The binder covers a largely hydrophobic stretch of β-sheet, along with the charged loops around it, on a bacterial glycosyl hydrolase family 32 N-terminal domain-containing protein.

Target sequence: MTFEKVGTGPILAASLHEPFLVGDAFVAVFGGVYHMWYIYGQRWLDHCQEDEAQRVYKIAHATSMDGLLWVRESRPIIPDKLNPNECQALPTVIRHKGAYHMYFCFREATGFRNDRTRSYRIGYAWSTDLAAWTRADSEVGIDVSDNGWDSEMMCYPHVFHCDDDVFMLYNGNEFGRHGFGLAKLCQ

Starting minibinder, 66 residues: MRLKKMPPILRELLAEEENTALKLVGSYSVEEDGRSKYYFYMQDEDGKIFAFVLSRDKITLLGVTD

A model of the two together, with the target as the first chain:
Amino acid sequence: MTFEKVGTGPILAASLHEPFLVGDAFVAVFGGVYHMWYIYGQRWLDHCQEDEAQRVYKIAHATSMDGLLWVRESRPIIPDKLNPNECQALPTVIRHKGAYHMYFCFREATGFRNDRTRSYRIGYAWSTDLAAWTRADSEVGIDVSDNGWDSEMMCYPHVFHCDDDVFMLYNGNEFGRHGFGLAKLCQ
Amino acid sequence: MRLKKMPPILRELLAEEENTALKLVGSYSVEEDGRSKYYFYMQDEDGKIFAFVLSRDKITLLGVTD
């Protein structure tokens, strides 16, 4: 399998409303339309008592009719749970039983490397129209374990169908250094 | 939608000496013999690619490439 570059530059780049990085793209086709969920750097936290400046990331959305020309919604689409500095990452989206379901991981902007209460957890939001999203993290059904490879964080979720079932791959502690796991929808 | 964790898979899939720092880098599904199979690829810190398949709620290691 061989890939060729399309065009001479990035498909999406930083913009006025998404100024400091774009990444973590997840693409799916729903209703004949290409949808991309991604993250962007919303702002820097310059005076945060960390050795390095920290960036706040939020999930955003774009659509395309051909996978090449993308129209951005140009706003964060997932409400914050923790506080305005919540960092959101790696959106993954699936359609199931007439609704759209997004999983992602989220954390505090600072102190997350040394404090498990500030580190990545799996977040969840649903939508009926891919425009309005309702955040409902309590409906995820899984969380960090008391001990072991996923006791400090859970991150980098990826949901998919296999036959009639829905599964999620995810990483655990130290941003995946200690392996990956599998979860399955209980219905 | 409520998920449940499946039994820990990594320790049963890899030799003891293999790197466990694996992140998903690609996946696809196919229909084979009337059922879905989900292929997914994990990459370690050295760039080595581990290929897996999920079928019938079971993950199998297919191979490793550089």

The binder's N-terminal segment pairs with the target strand around Leu182 and Lys184, while its later strands lie over the target's Phe160, Phe167 and Phe180. All structures and shifts in binding described here are computed predictions, not measurements. Each variant is compared with the template, meaning the best design so far.

## Variant 1: K5E

Following K5E, predicted binding is sharply reduced. The binder's Lys5 lies against the target's Ile142, Met154 and Tyr170, hydrogen-bonds to Ser145 and the Asp143 backbone, and forms a salt bridge with Asp150. The Glu5 variant cannot be placed reliably, probably because a carboxylate is repelled by a site suited to a positive charge. Lys5 stays.

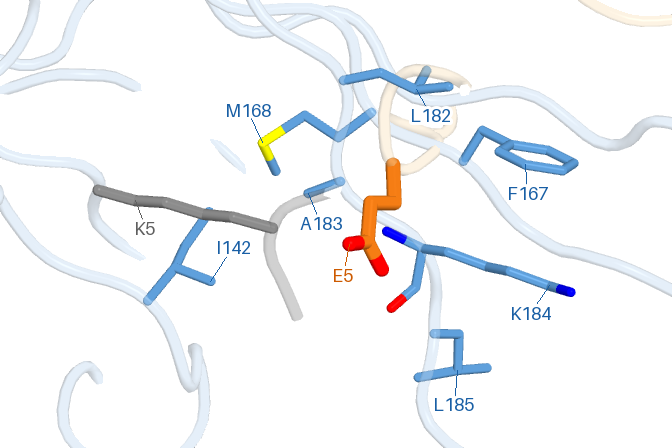
K5E laid onto the template's pose, with the old side chain gray, the new one orange and target residues, including Ile142, Met168 and Leu182, blue. Each close-up shows one of several predicted models, with close polar atoms joined by dashes; the text goes by what most predictions agree on, which may be fewer bonds.

## Variant 2: R2M+D57E

R2M+D57E may leave the binder about as potent as the template, going by the prediction. Met2 gives up arginine's hydrogen bond to the target's Ser138 backbone, rests against Glu139 and Gly141, and preserves main-chain pairing with Cys186. The binder's Glu57, like aspartate, forms a salt bridge with target Lys184. Neither change is kept.

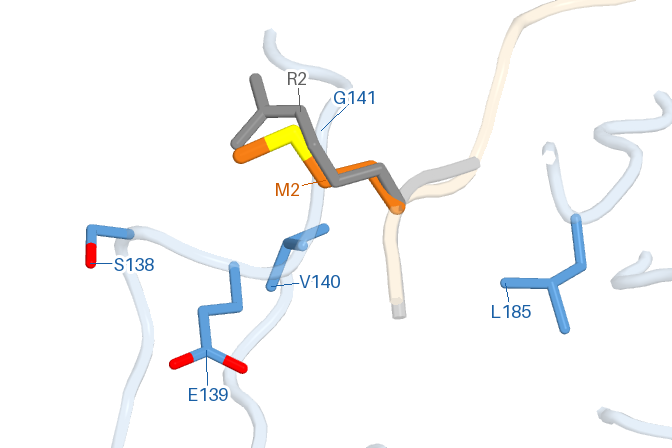
R2M beside target Ser138, Glu139, Val140 and Gly141.

## Variant 3: L10A

The L10A variant's modelled engagement with the target likely intensifies. Ala10 loses leucine's contacts with the target's Gly179 and Phe180, but its neighbours adjust: Ile9 moves from target Leu182 to Phe180 and Gly181, and binder Arg11 hydrogen-bonds to the target's His178 backbone. The smaller side chain may let this loop settle better. This becomes the template.

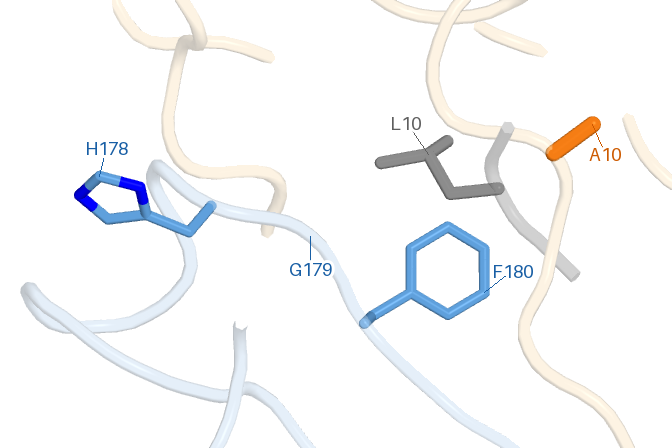
L10A beside target His178, Gly179 and Phe180.

## Variant 4: I9S+S36R+Y38V

As far as predicted binding goes, I9S+S36R+Y38V is detrimental. Ser9 leaves the target's Phe180 and Gly181 for Trp149. Arg36 replaces serine's hydrogen bonds to target Asp163 with a salt bridge, and Val38 still touches target Phe160 but loses tyrosine's hydrogen bond to His158. The lost hydrogen bonds may matter, though no change is isolated. The template stands.

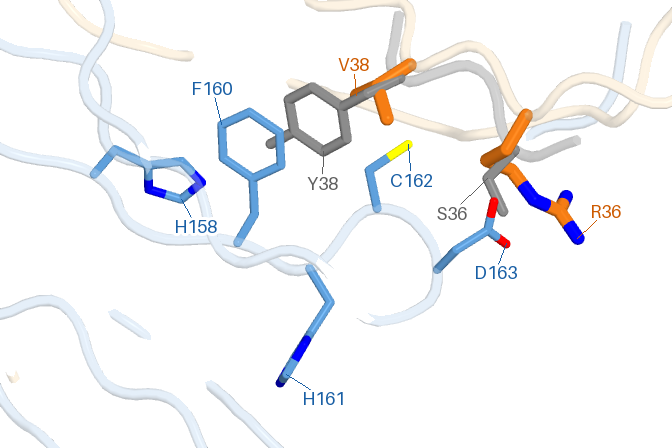
S36R+Y38V with target His158, Phe160, Cys162 and Asp163.

## Variant 5: L54F

For the L54F variant, we'd expect binding on par with the template's. Phe54 retains leucine's contacts with the target's Phe160 and Phe167 and also reaches Cys162 and Leu182. The patch seems to accommodate a ring without rewarding it, so Leu54 stays.

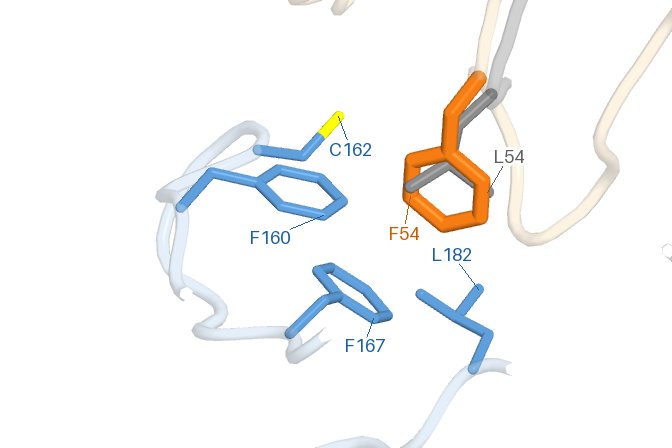
L54F among target Phe160, Cys162, Phe167 and Leu182.

## Variant 6: I9N+D66N

Following I9N+D66N, predicted binding is essentially unaltered. Asn9 loses isoleucine's contacts with the target's Phe180 and Gly181 and finds no lasting partner, while binder position 66 stays out of steady contact. Ile9's packing therefore looks dispensable. Neither change is adopted here.

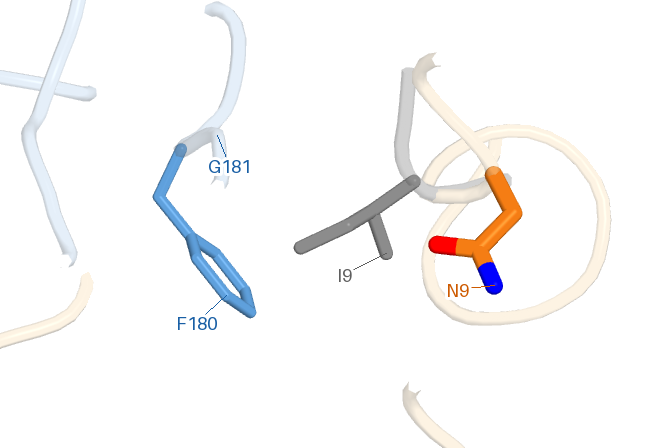
I9N near target Phe180 and Gly181.

## Variant 7: D57E

D57E may render the binder no more or less potent, according to the prediction. Either acid pairs with the target's Lys184 while sitting near the like charge of its Asp165. The extra methylene apparently does little to that balance, and Asp57 remains.

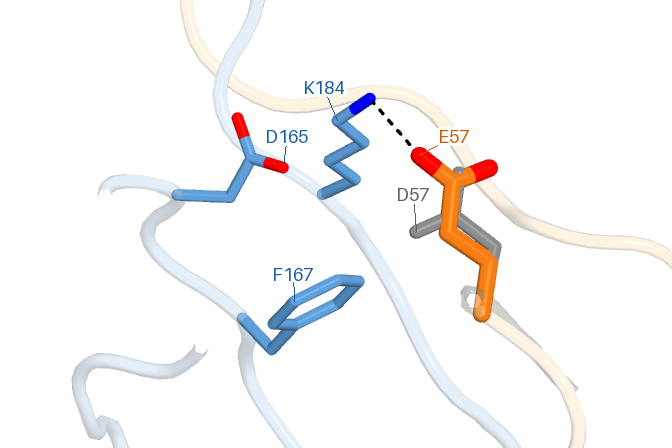
D57E with target Asp165, Phe167 and Lys184.

## Variant 8: P7S+I9N

The P7S+I9N variant's computed engagement likely intensifies. Neither Pro7 nor Ser7 touches the target consistently, but Asn9 now rests on the target's Trp149 and hydrogen-bonds to the His178 and Phe180 backbones. The binder's Ala10 also gains main-chain pairing with target Phe180. Since Asn9 finds no partner in variant 6, removing proline plausibly frees the loop to make these bonds. Both changes are carried forward.

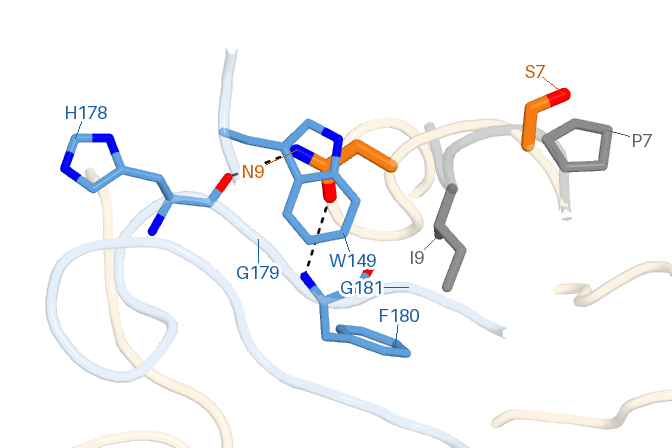
P7S+I9N with target Trp149 and His178 through Gly181.

## Variant 9: R11H+K37I+D57W

For binding the target, R11H+K37I+D57W is predicted to be detrimental. His11 extends arginine's contact with target Gly179 to His178 and Phe180, and binder Ile37 loses only a glancing touch on target Cys162. Trp57 hydrogen-bonds to the target's Asp165 but forfeits the Lys184 salt bridge. That loss is a reasonable suspect, though the other changes may contribute. None is kept.

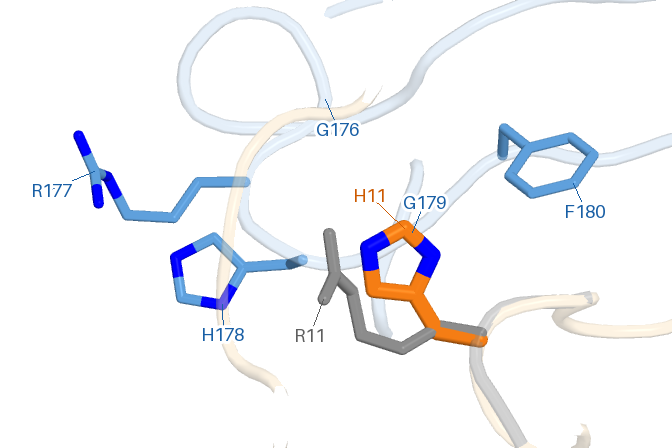
R11H beside target Gly176 through Phe180.

## Variant 10: L3A+L24V+I59F

For L3A+L24V+I59F, we'd expect much weaker binding than the template's. The binder's Leu3 fills a hydrophobic pocket lined by the target's Tyr103, Ile142, Met168 and Leu185, whereas Ala3 retains only a backbone hydrogen bond to target Val140. Val24 still meets target His158, and Phe59 touches target Leu169 as well as Leu182. The emptied pocket is the likeliest cause, although L3A is not tested alone. The template is unchanged.

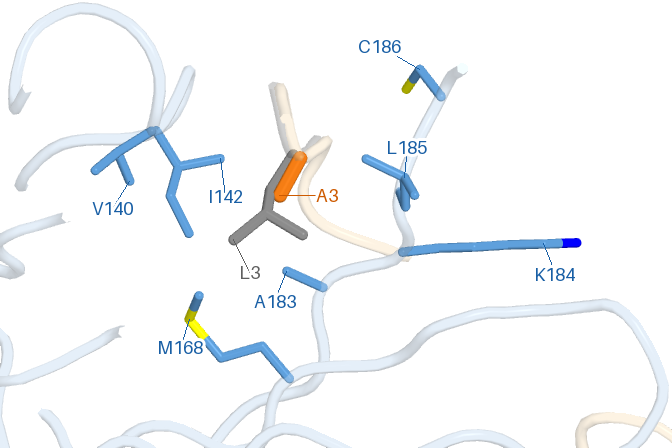
L3A among target Val140, Ile142, Met168 and Leu185.

## Variant 11: M1Y+N19H+F52Y

Following M1Y+N19H+F52Y, modelled binding is about the same. Tyr1 shifts from the target's His96 and His101 toward Lys97 and Gln187, staying on Leu185. Binder His19 loses a backbone hydrogen bond to target Arg177 and only grazes it, while Tyr52 sits on target Phe180 as phenylalanine does. Gains and losses may cancel, and the changes are dropped.

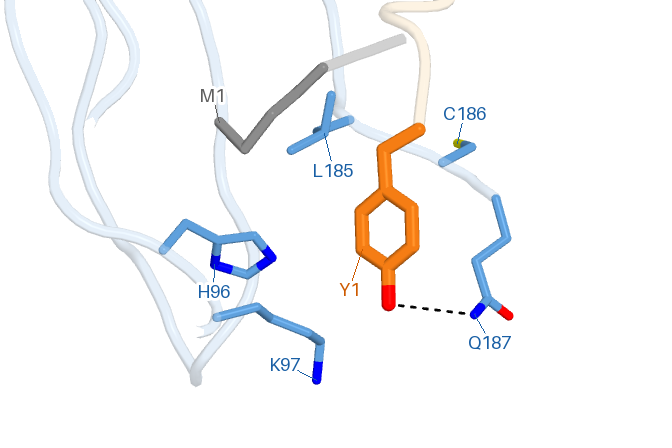
M1Y, with the old binder laid onto the new pose, near target His96, Lys97, Leu185 and Gln187.

## Variant 12: L24P+S36P+F52Q

L24P+S36P+F52Q is predicted to render the binder far less potent. In the template, Leu24 touches target His158, Ser36 hydrogen-bonds to target Asp163, and Phe52 covers target Phe180. The variant yields no dependable bound structure. Proline lacks a backbone NH and could disrupt both strands, while glutamine replaces a hydrophobic ring with a polar group, but the blame cannot be apportioned. All are discarded.

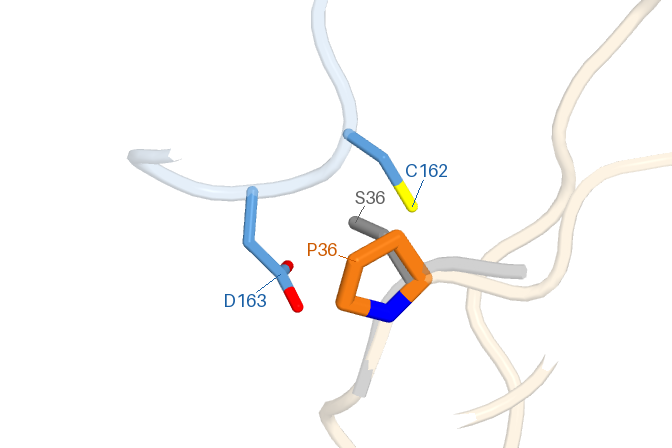
S36P laid onto the template's pose, beside target Cys162 and Asp163.

## Variant 13: R2K+A10L+D66N

With R2K+A10L+D66N, predicted engagement likely intensifies. Lys2 preserves arginine's contacts and adds target Gly141. Leu10 stays paired with target Phe180 and also reaches Gly181, while binder Asn66 has no regular partner. Nearby, binder Ser7 gains hydrogen bonds to the target's Leu182 backbone.

Variant 3 favors removing this same leucine, so the loop with Ser7 and Asn9 may accommodate it better, or the gain may come from the other changes. All three enter the template.

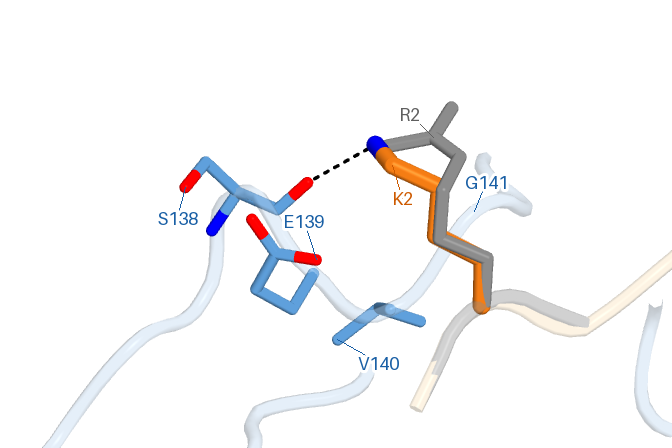
R2K beside target Ser138 through Gly141.

## Variant 14: M6F+L10V

As far as computed binding goes, M6F+L10V is neutral. Phe6 lies where methionine does, against the target's Phe167, Leu182, Ala183 and Lys184. Binder Val10 reproduces leucine's contacts with target Phe180 and Gly181. Both retain their backbone hydrogen bonds, which may explain the tolerance. The template stands.

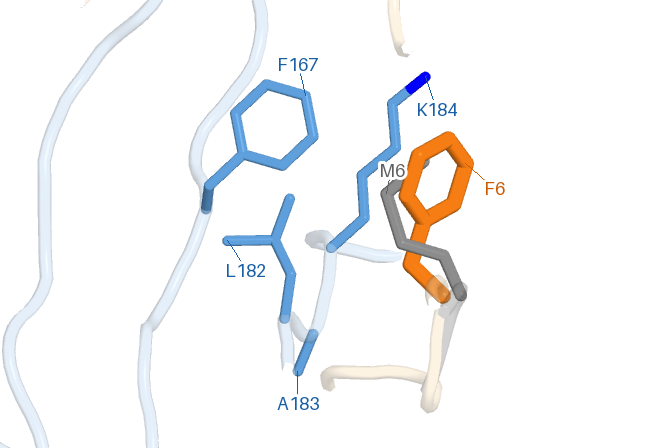
M6F against target Phe167, Leu182, Ala183 and Lys184.

## Variant 15: M6F+S7P

For M6F+S7P, we'd expect weaker binding than the template's. Phe6 stays on the target's Leu182 and Lys184 but loses Phe167 and Ala183. Binder Pro7, with neither a backbone NH nor a hydroxyl, loses serine's hydrogen bonds to target Leu182. Because M6F is tolerated alongside L10V, proline is the likelier cause. Neither change is kept.

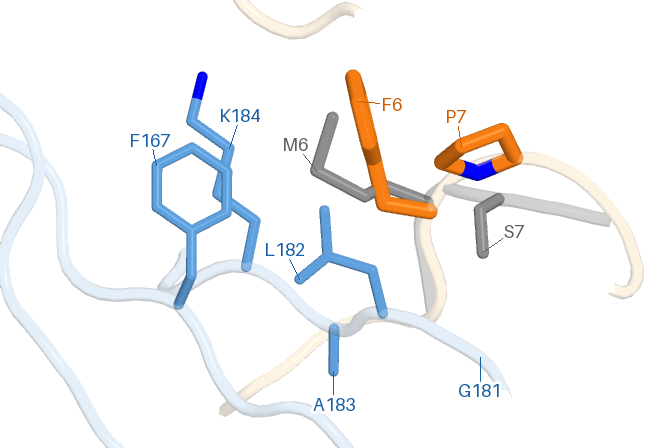
M6F+S7P with target Phe167 and Gly181 through Lys184.

## The best design and what the target wants

Variant 13 is the best overall, with predicted binding far better than the starting design's. Its net changes are R2K+P7S+I9N+D66N, since position 10 returns to leucine.

Final sequence: MKLKKMSPNLRELLAEEENTALKLVGSYSVEEDGRSKYYFYMQDEDGKIFAFVLSRDKITLLGVTN

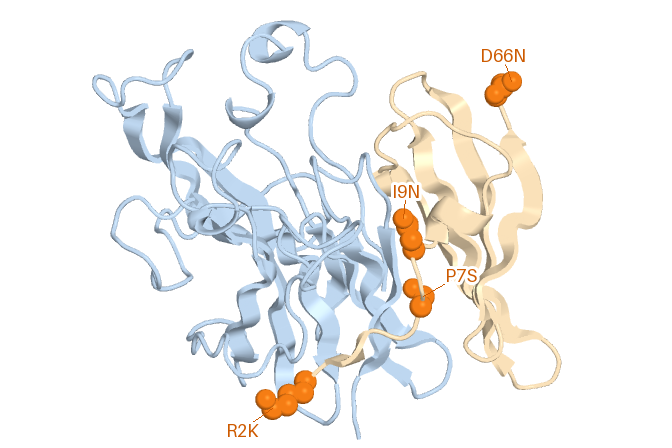
The final complex, with the target pale blue, the binder pale orange and side chains that differ from the start as orange spheres.

The predictions favor an N-terminal segment anchored by a sizeable hydrophobic residue at position 3, in the target's Tyr103/Ile142/Met168 pocket, and by lysine at 5, facing target Asp150. They also favor Ser7 together with Asn9, polar residues that let the following loop hydrogen-bond along the target backbone from His178 to Leu182.

Binder positions 6, 10, 52 and 54 appear to accept some variety in hydrophobic or aromatic side chains over the target's Phe160, Phe167, Phe180 and Leu182, with no evident reward for larger rings. On less direct evidence, the predictions favor keeping Ser36 for target Asp163, Tyr38 for target His158, and an acid at 57 for target Lys184. They argue against a negative charge at 5 and, judging from combined changes, against a small residue at 3 or proline at 7 or in the contacting strands.